Student: The target is a DUF4440 domain-containing protein from Vibrio.

Target sequence: MTNLDLEKLIIEKELSLLTFEVRHSESALKSLLSSEFLEVGASGDYFGLPEVLNELPIQNNWKCHAQDFEFRKLDENIAQLIFRAHITTRDNVVGAYSRRTSIWRLEVDGWKMVYHQGTKVDKFELKP

Starting nanobody: QVQLQESGGGLVQAGGSLRLSCAAAGRTDEIFAMGWFRQAPGKEREFVGTMLRSDGETYYADSVKGRFIISRDNAKNTVYLQMNSLKPEDTAVYYCAARRRYGNTYWGDGYWGQGTQVTVSS

Predicted complex (target, then binder):
Amino acid sequence: MTNLDLEKLIIEKELSLLTFEVRHSESALKSLLSSEFLEVGASGDYFGLPEVLNELPIQNNWKCHAQDFEFRKLDENIAQLIFRAHITTRDNVVGAYSRRTSIWRLEVDGWKMVYHQGTKVDKFELKP
Amino acid sequence: QVQLQESGGGLVQAGGSLRLSCAAAGRTDEIFAMGWFRQAPGKEREFVGTMLRSDGETYYADSVKGRFIISRDNAKNTVYLQMNSLKPEDTAVYYCAARRRYGNTYWGDGYWGQGTQVTVSS
Repeated sequence: MTNLDLEKLIIEKELSLLTFEVRHSESALKSLLSSEFLEVGASGDYFGLPEVLNELPIQNNWKCHAQDFEFRKLDENIAQLIFRAHITTRDNVVGAYSRRTSIWRLEVDGWKMVYHQGTKVDKFELKP
Repeated sequence: QVQLQESGGGLVQAGGSLRLSCAAAGRTDEIFAMGWFRQAPGKEREFVGTMLRSDGETYYADSVKGRFIISRDNAKNTVYLQMNSLKPEDTAVYYCAARRRYGNTYWGDGYWGQGTQVTVSS
């Protein structure tokens, strides 16, 4: 697999994790998130896979727009994505702007996200 | 500018099998995933499963995992849903859906087919 092929695959996995349907499926989340998964949220929350699985939201108006992906292959089995995101919810329709990073690791059953971090940033122009 | 064409719906007895097809046409280079949703009468549309374009990895709703299998034919830009061990509660209109690489992650913002009826009788 070329680095370009790997970049495309890892971006697709990241995008799938942002979809409503994947975020509401425990089996899908376990396929994409490592058992060692940790997140530092843009608001400073710190949590892992058990919290993600226990907090499966019953909502259908959560939205994320992801753009400006940058890919770094850090090792044969480790990749990093960096991107900008705009996230809106029912309670915050103006939304929040952040720069996000994810570390993906090749595990026995495929590539899984082991780390995600968001950092609040100033508003940026959303691409169509 | 992606058109999705579903086929393969019909009537099947409980315990039986059925295979749905969804062919994609148009600007398919923007699609990162194709998959299936279903809607039973009086219920909200629910996720069934999806497949990623790059490596064909699949993700399923918990209610169908182990019974339903998504596969593809890349030469035809077609994904399939093999439904096994069907139960009356699987009765629904099944929709093919495709997700765009750019755009909103909300499930209603992708491309959708017209739907195909699957009826599972006792």

Tutor: All structures and binding effects here are computed predictions, with no experimental test behind them.

Student: Numbering sequentially along each chain, would phenylalanine in place of the nanobody's Arg101 make the binder better?

Tutor: Probably, yes. In CDR3, arginine only grazes the target's Ile11 and Leu15. Phenylalanine rests against both, and against Glu12 on the same helix. An aromatic ring likely suits this largely nonpolar patch better than a charged side chain does. This design becomes the baseline.

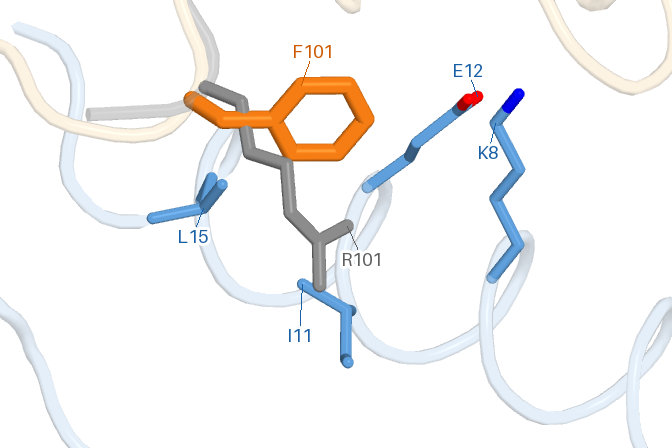
Phenylalanine (orange) in place of binder Arg101 (gray), with target Lys8, Ile11, Glu12 and Leu15 in blue. Only one of the repeated predictions is pictured each time, with dashes for its possible hydrogen bonds; the text counts only contacts that most of the models share.

Student: What is the impact on binding strength of alanine in place of Ser54?

Tutor: Predicted binding is about the same. This CDR2 serine touches target Leu9 and hydrogen-bonds to target Glu12 through both backbone and side chain. Alanine gives up only the side-chain bond, so the hydroxyl seems dispensable. The baseline keeps serine.

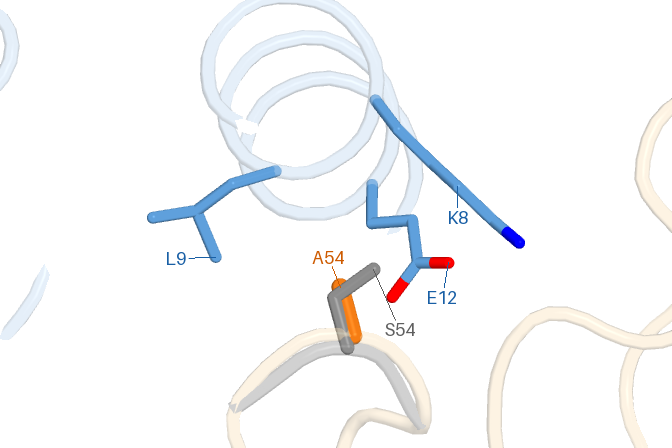
Alanine in place of binder Ser54, beside target Lys8, Leu9 and Glu12.

Student: Could tryptophan in place of Phe32 boost binding?

Tutor: Yes, it is predicted to. In CDR1, phenylalanine lies against the target's Glu12, Leu15 and Ser16. Tryptophan keeps these and reaches Thr19, so its broader ring may cover the surface better. The binder also shifts: its Phe101 trades target Glu12 for Phe69, its Asn104 forms a backbone hydrogen bond with target Asp68, and its Thr105 leaves target Leu18 and Thr19. The gain may partly reflect that rearrangement. Trp32 joins the baseline.

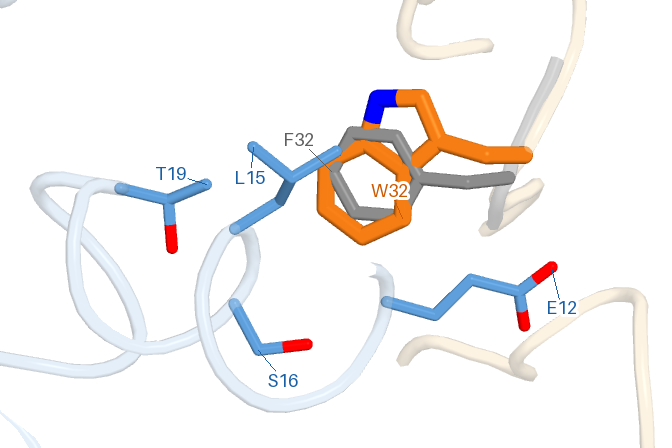
Tryptophan in place of binder Phe32, with target Glu12, Leu15, Ser16 and Thr19.

Student: Would leucine in place of Ser54 make the binder better?

Tutor: Probably not; it looks far worse. Leucine retains the backbone bond to target Glu12, loses the hydroxyl bond, and presses against Lys8 and Glu12 as well as Leu9. The pose moves, bringing binder Asp55 near the like-charged Glu12 and parting binder Phe101 from target Phe69. Since alanine is tolerated, bulk is a likelier cause than the missing hydroxyl. Serine stays.

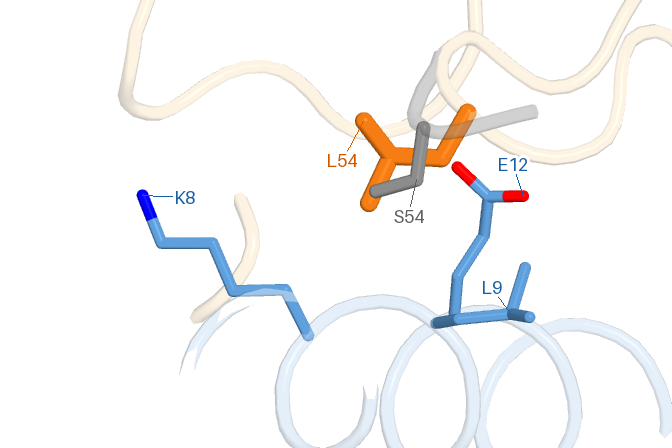
Leucine in place of binder Ser54, beside target Lys8, Leu9 and Glu12.

Student: How does alanine in place of Asp55 affect binding strength?

Tutor: Predicted binding strength decreases. Both residues touch target Leu9 from CDR2, and alanine even adds a backbone bond to target Glu12, so the local contacts don't explain the drop. It may come from a shift in pose that separates binder Phe37 from target Glu21 and binder Ser54 from Leu9. The baseline is unchanged.

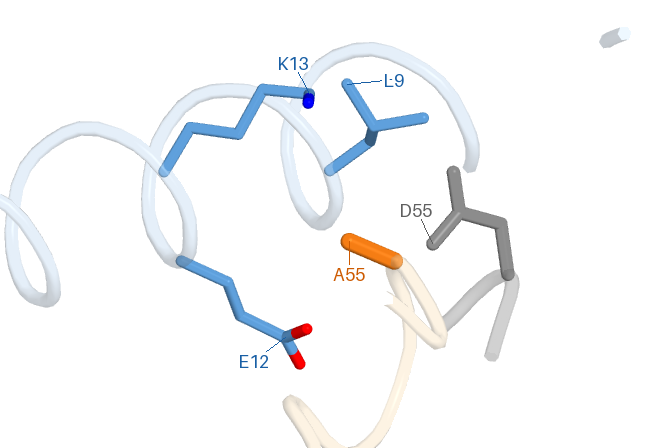
Alanine in place of binder Asp55, with target Leu9, Glu12 and Lys13.

Student: Could serine in place of Asp55, together with aspartate in place of Glu57, strengthen binding?

Tutor: No, the pair is expected to reduce it. The shorter acid at 57 preserves the salt bridge to target Lys13, while position 55 exchanges its contact with target Leu9 for a backbone bond to Glu12. The binder moves, and its Arg53 loses its own backbone bond to Glu12. Neither substitution can be blamed separately, and neither is kept.

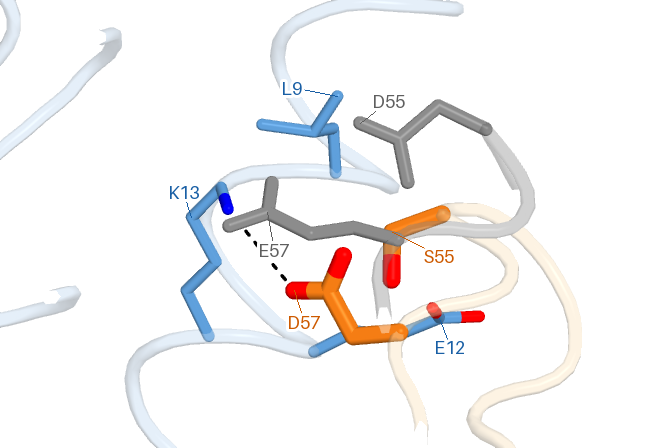
Serine and aspartate in place of binder Asp55 and Glu57, near target Leu9, Glu12 and Lys13.

Student: Would asparagine in place of Trp32, plus serine in place of Asp55, make a better binder?

Tutor: Probably not; this design looks much worse. Where tryptophan spans the target from Glu12 to Thr19, the small, polar asparagine only brushes Glu12 and Leu15. Ser55 again swaps target Leu9 for a backbone bond to Glu12, and in the altered pose binder Arg99 loses its salt bridge to target Glu21. Losing the ring plausibly matters, though its share is not isolated. Both substitutions are dropped.

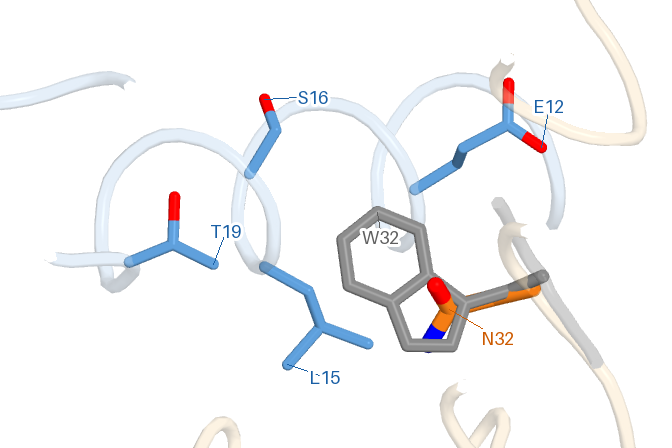
Asparagine in place of binder Trp32, with target Glu12, Leu15, Ser16 and Thr19.

Student: Identify the impact of glycine in place of Leu52 and leucine in place of Tyr106.

Tutor: Modelled binding strength falls sharply. In the baseline, CDR3's Tyr106 nestles against the target's Leu15, Leu18 and Ala66 and bonds to Ala66 backbone to backbone. Leucine loses all of that and meets target Lys63 as the binder repositions. In CDR2, glycine retains little of Leu52's contact with target Glu12. Either loss of packing could contribute, and the baseline stands.

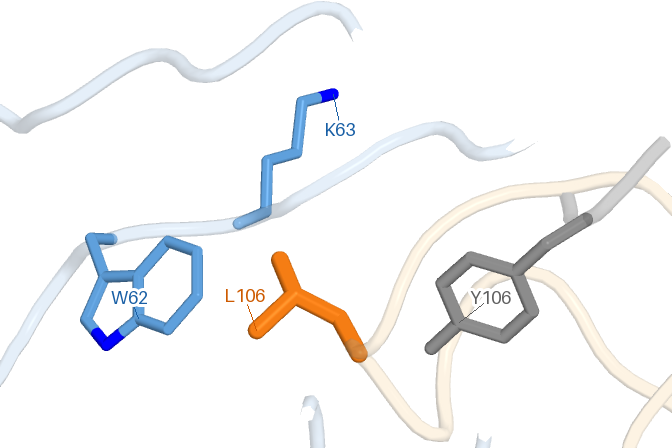
Leucine in place of binder Tyr106, near target Trp62 and Lys63, with the old binder overlaid on the new pose.

Student: Could methionine in place of Trp32 and phenylalanine in place of Ser54 boost binding?

Tutor: No, predicted binding is greatly reduced. Of tryptophan's target partners, methionine keeps only Glu12. Phe54, like leucine there, loses the hydroxyl bond and lies against target Lys8, Leu9 and Glu12. The pose changes, and binder Phe101 comes away from target Leu15 and Phe69. Too little coverage at 32 and too much bulk at 54 are both plausible causes. Neither substitution carries forward.

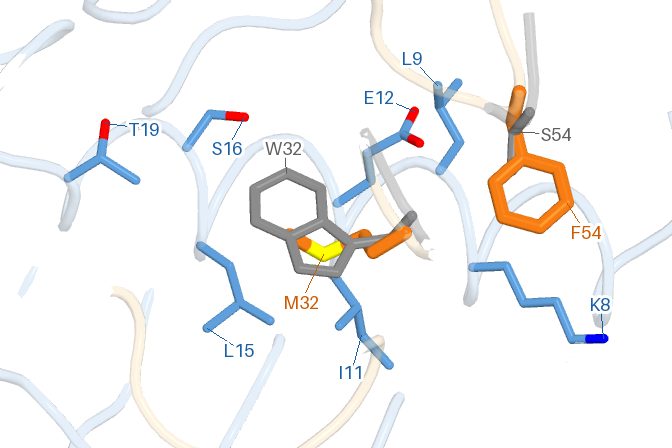
Methionine and phenylalanine in place of binder Trp32 and Ser54, with target residues including Lys8, Leu9, Glu12, Leu15 and Thr19.

Student: Would valine in place of Phe101 improve the binder?

Tutor: Probably not; it looks far worse. Phenylalanine bridges the target's Ile11, Leu15 and Phe69, whereas valine makes no lasting contact with the target. Being hydrophobic is apparently not enough here: the side chain must also reach the patch. Phe101 remains.

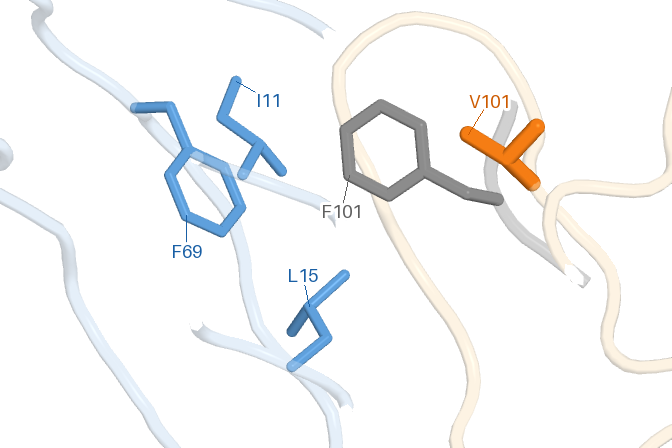
Valine in place of binder Phe101, with target Ile11, Leu15 and Phe69.

Student: What happens to binding strength with methionine in place of Ala33 and valine in place of Thr105?

Tutor: It is predicted to increase. Ala33 in CDR1 has no consistent target contact, but the longer methionine reaches target Ser16 and Thr19. In CDR3, valine keeps threonine's contact with target Gln67 and adds Lys127. Binder Asp55 also gains a salt bridge to target Lys13, although binder Leu52 and Asp62 lose contacts. Added packing likely helps, but the credit cannot be divided. Both substitutions enter the baseline.

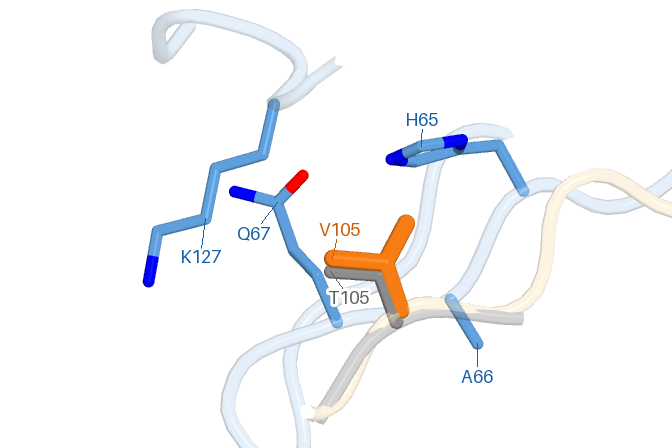
Valine in place of binder Thr105, with target His65, Ala66, Gln67 and Lys127.

Student: Could leucine in place of Asp55 and methionine in place of Asn104 tighten binding?

Tutor: No, they are expected to weaken it greatly. Leucine still touches target Leu9 and adds Met1, but cannot form the salt bridge to Lys13. In CDR3, Asn104 sits against target Asp68 and Phe69 and hydrogen-bonds to both backbones; methionine instead touches target His65 in a shifted pose. The new nonpolar contacts seem a poor exchange for these polar links, so the baseline holds.

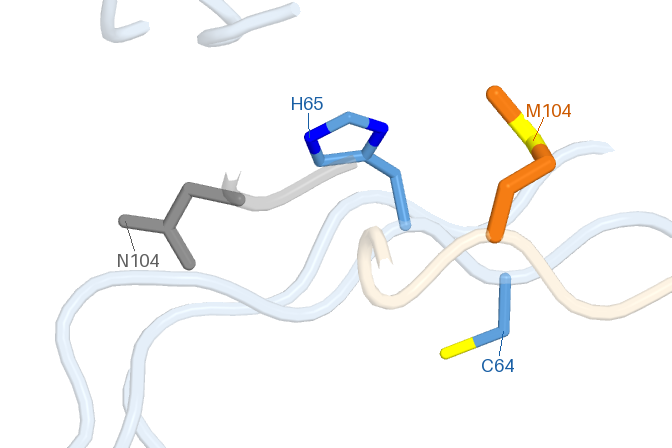
Methionine in place of binder Asn104, near target Cys64 and His65, with the old binder overlaid on the new pose.

Student: Would proline in place of Trp107 make the binder better?

Tutor: Probably not; it looks worse. This CDR3 tryptophan lies against the target's His65, Lys127 and Pro128 and donates a hydrogen bond to the Lys127 backbone. Proline, which has no such donor and restricts the loop's shape, touches only target Phe20. The binder shifts, and its Phe101 leaves target Ile11 and Leu15, which may add to the cost. Tryptophan is retained.

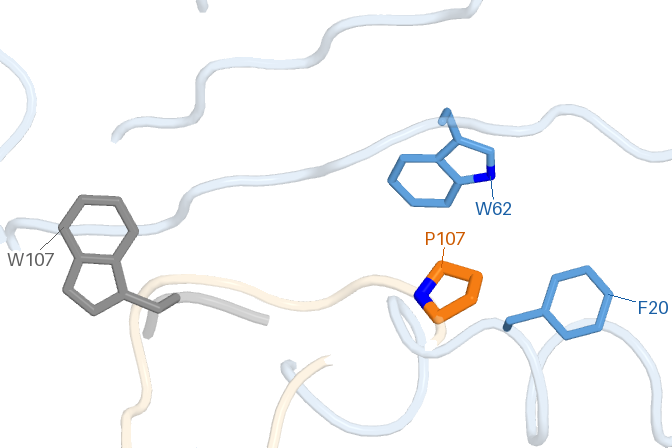
Proline in place of binder Trp107, near target Phe20 and Trp62, with the old binder overlaid on the new pose.

Student: Identify the impact of valine in place of Tyr106.

Tutor: Computed binding strength decreases steeply. Valine keeps the backbone bond to target Ala66 and the contacts with Leu15 and Ala66, while trading Leu18 for Phe69. That modest change doesn't fully explain so large a drop. Perhaps the ring fills the space by Leu18 in a way a short, branched side chain cannot. Tyr106 stays.

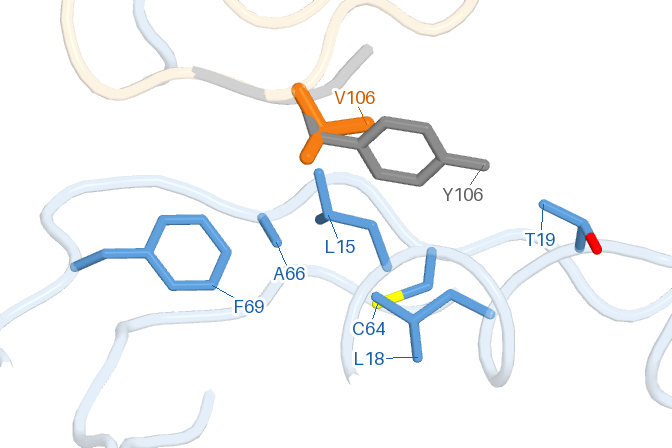
Valine in place of binder Tyr106, with target residues including Leu15, Leu18, Ala66 and Phe69.

Student: Could glycine in place of Asn104 boost binding?

Tutor: No, a large reduction is predicted. Asparagine's packing and hydrogen bonds with target Asp68 and Phe69 disappear, and glycine merely skims target His65. Binder Val105 also loses target Gln67. With no other substitution involved, this suggests that asparagine's side chain holds this part of CDR3 in position, though glycine's flexibility may contribute. The design is set aside.

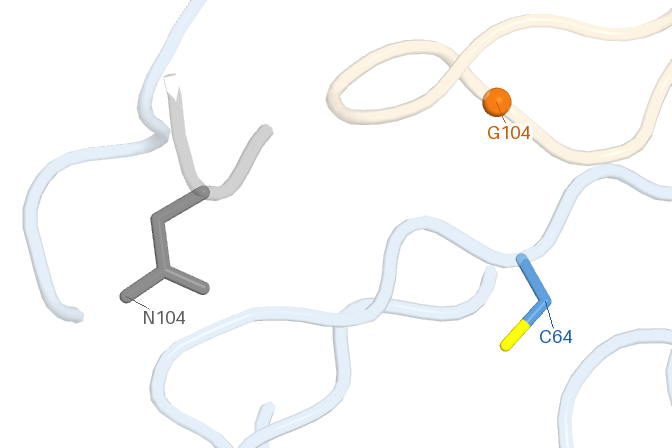
Glycine in place of binder Asn104, near target Cys64, with the old binder overlaid on the new pose.

Student: Which design is best overall?

Tutor: The baseline carrying Trp32, Met33, Phe101 and Val105. It is predicted to be far better than the starting nanobody, and its interface is modelled with confidence.

Final sequence: QVQLQESGGGLVQAGGSLRLSCAAAGRTDEIWMMGWFRQAPGKEREFVGTMLRSDGETYYADSVKGRFIISRDNAKNTVYLQMNSLKPEDTAVYYCAARRFYGNVYWGDGYWGQGTQVTVSS

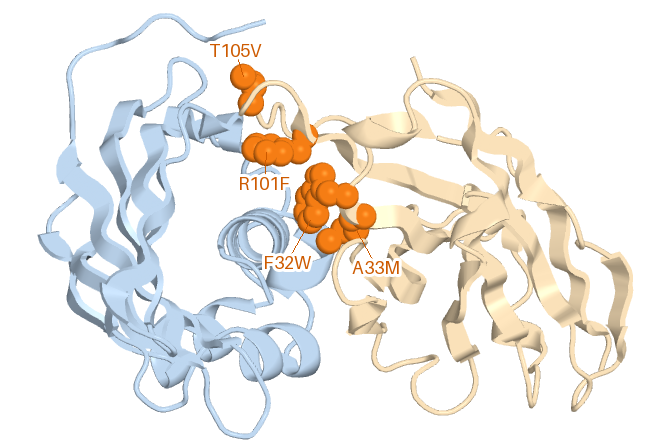
The final complex, with the target pale blue, the binder pale orange and side chains that differ from the start as orange spheres.

Student: What does this target want from a binder?

Tutor: The predictions favor large aromatic side chains along the target's surface from Ile11 to Thr19: tryptophan at binder position 32, phenylalanine at 101 and tyrosine at 106. Met33 and Val105 add packing and are favored as a pair. CDR3 also supplies hydrogen bonds to the target's backbone, from Asn104 to Asp68 and Phe69, from Tyr106 to Ala66, and from Trp107 to Lys127. Complementary charges accompany these contacts, with binder Asp55 and Glu57 meeting target Lys13, and binder Arg99 meeting target Glu21.

Position 54 does best small, as serine or alanine. The predictions argue against adding bulk there, shrinking the aromatic anchors, or giving up Asp55 or Asn104.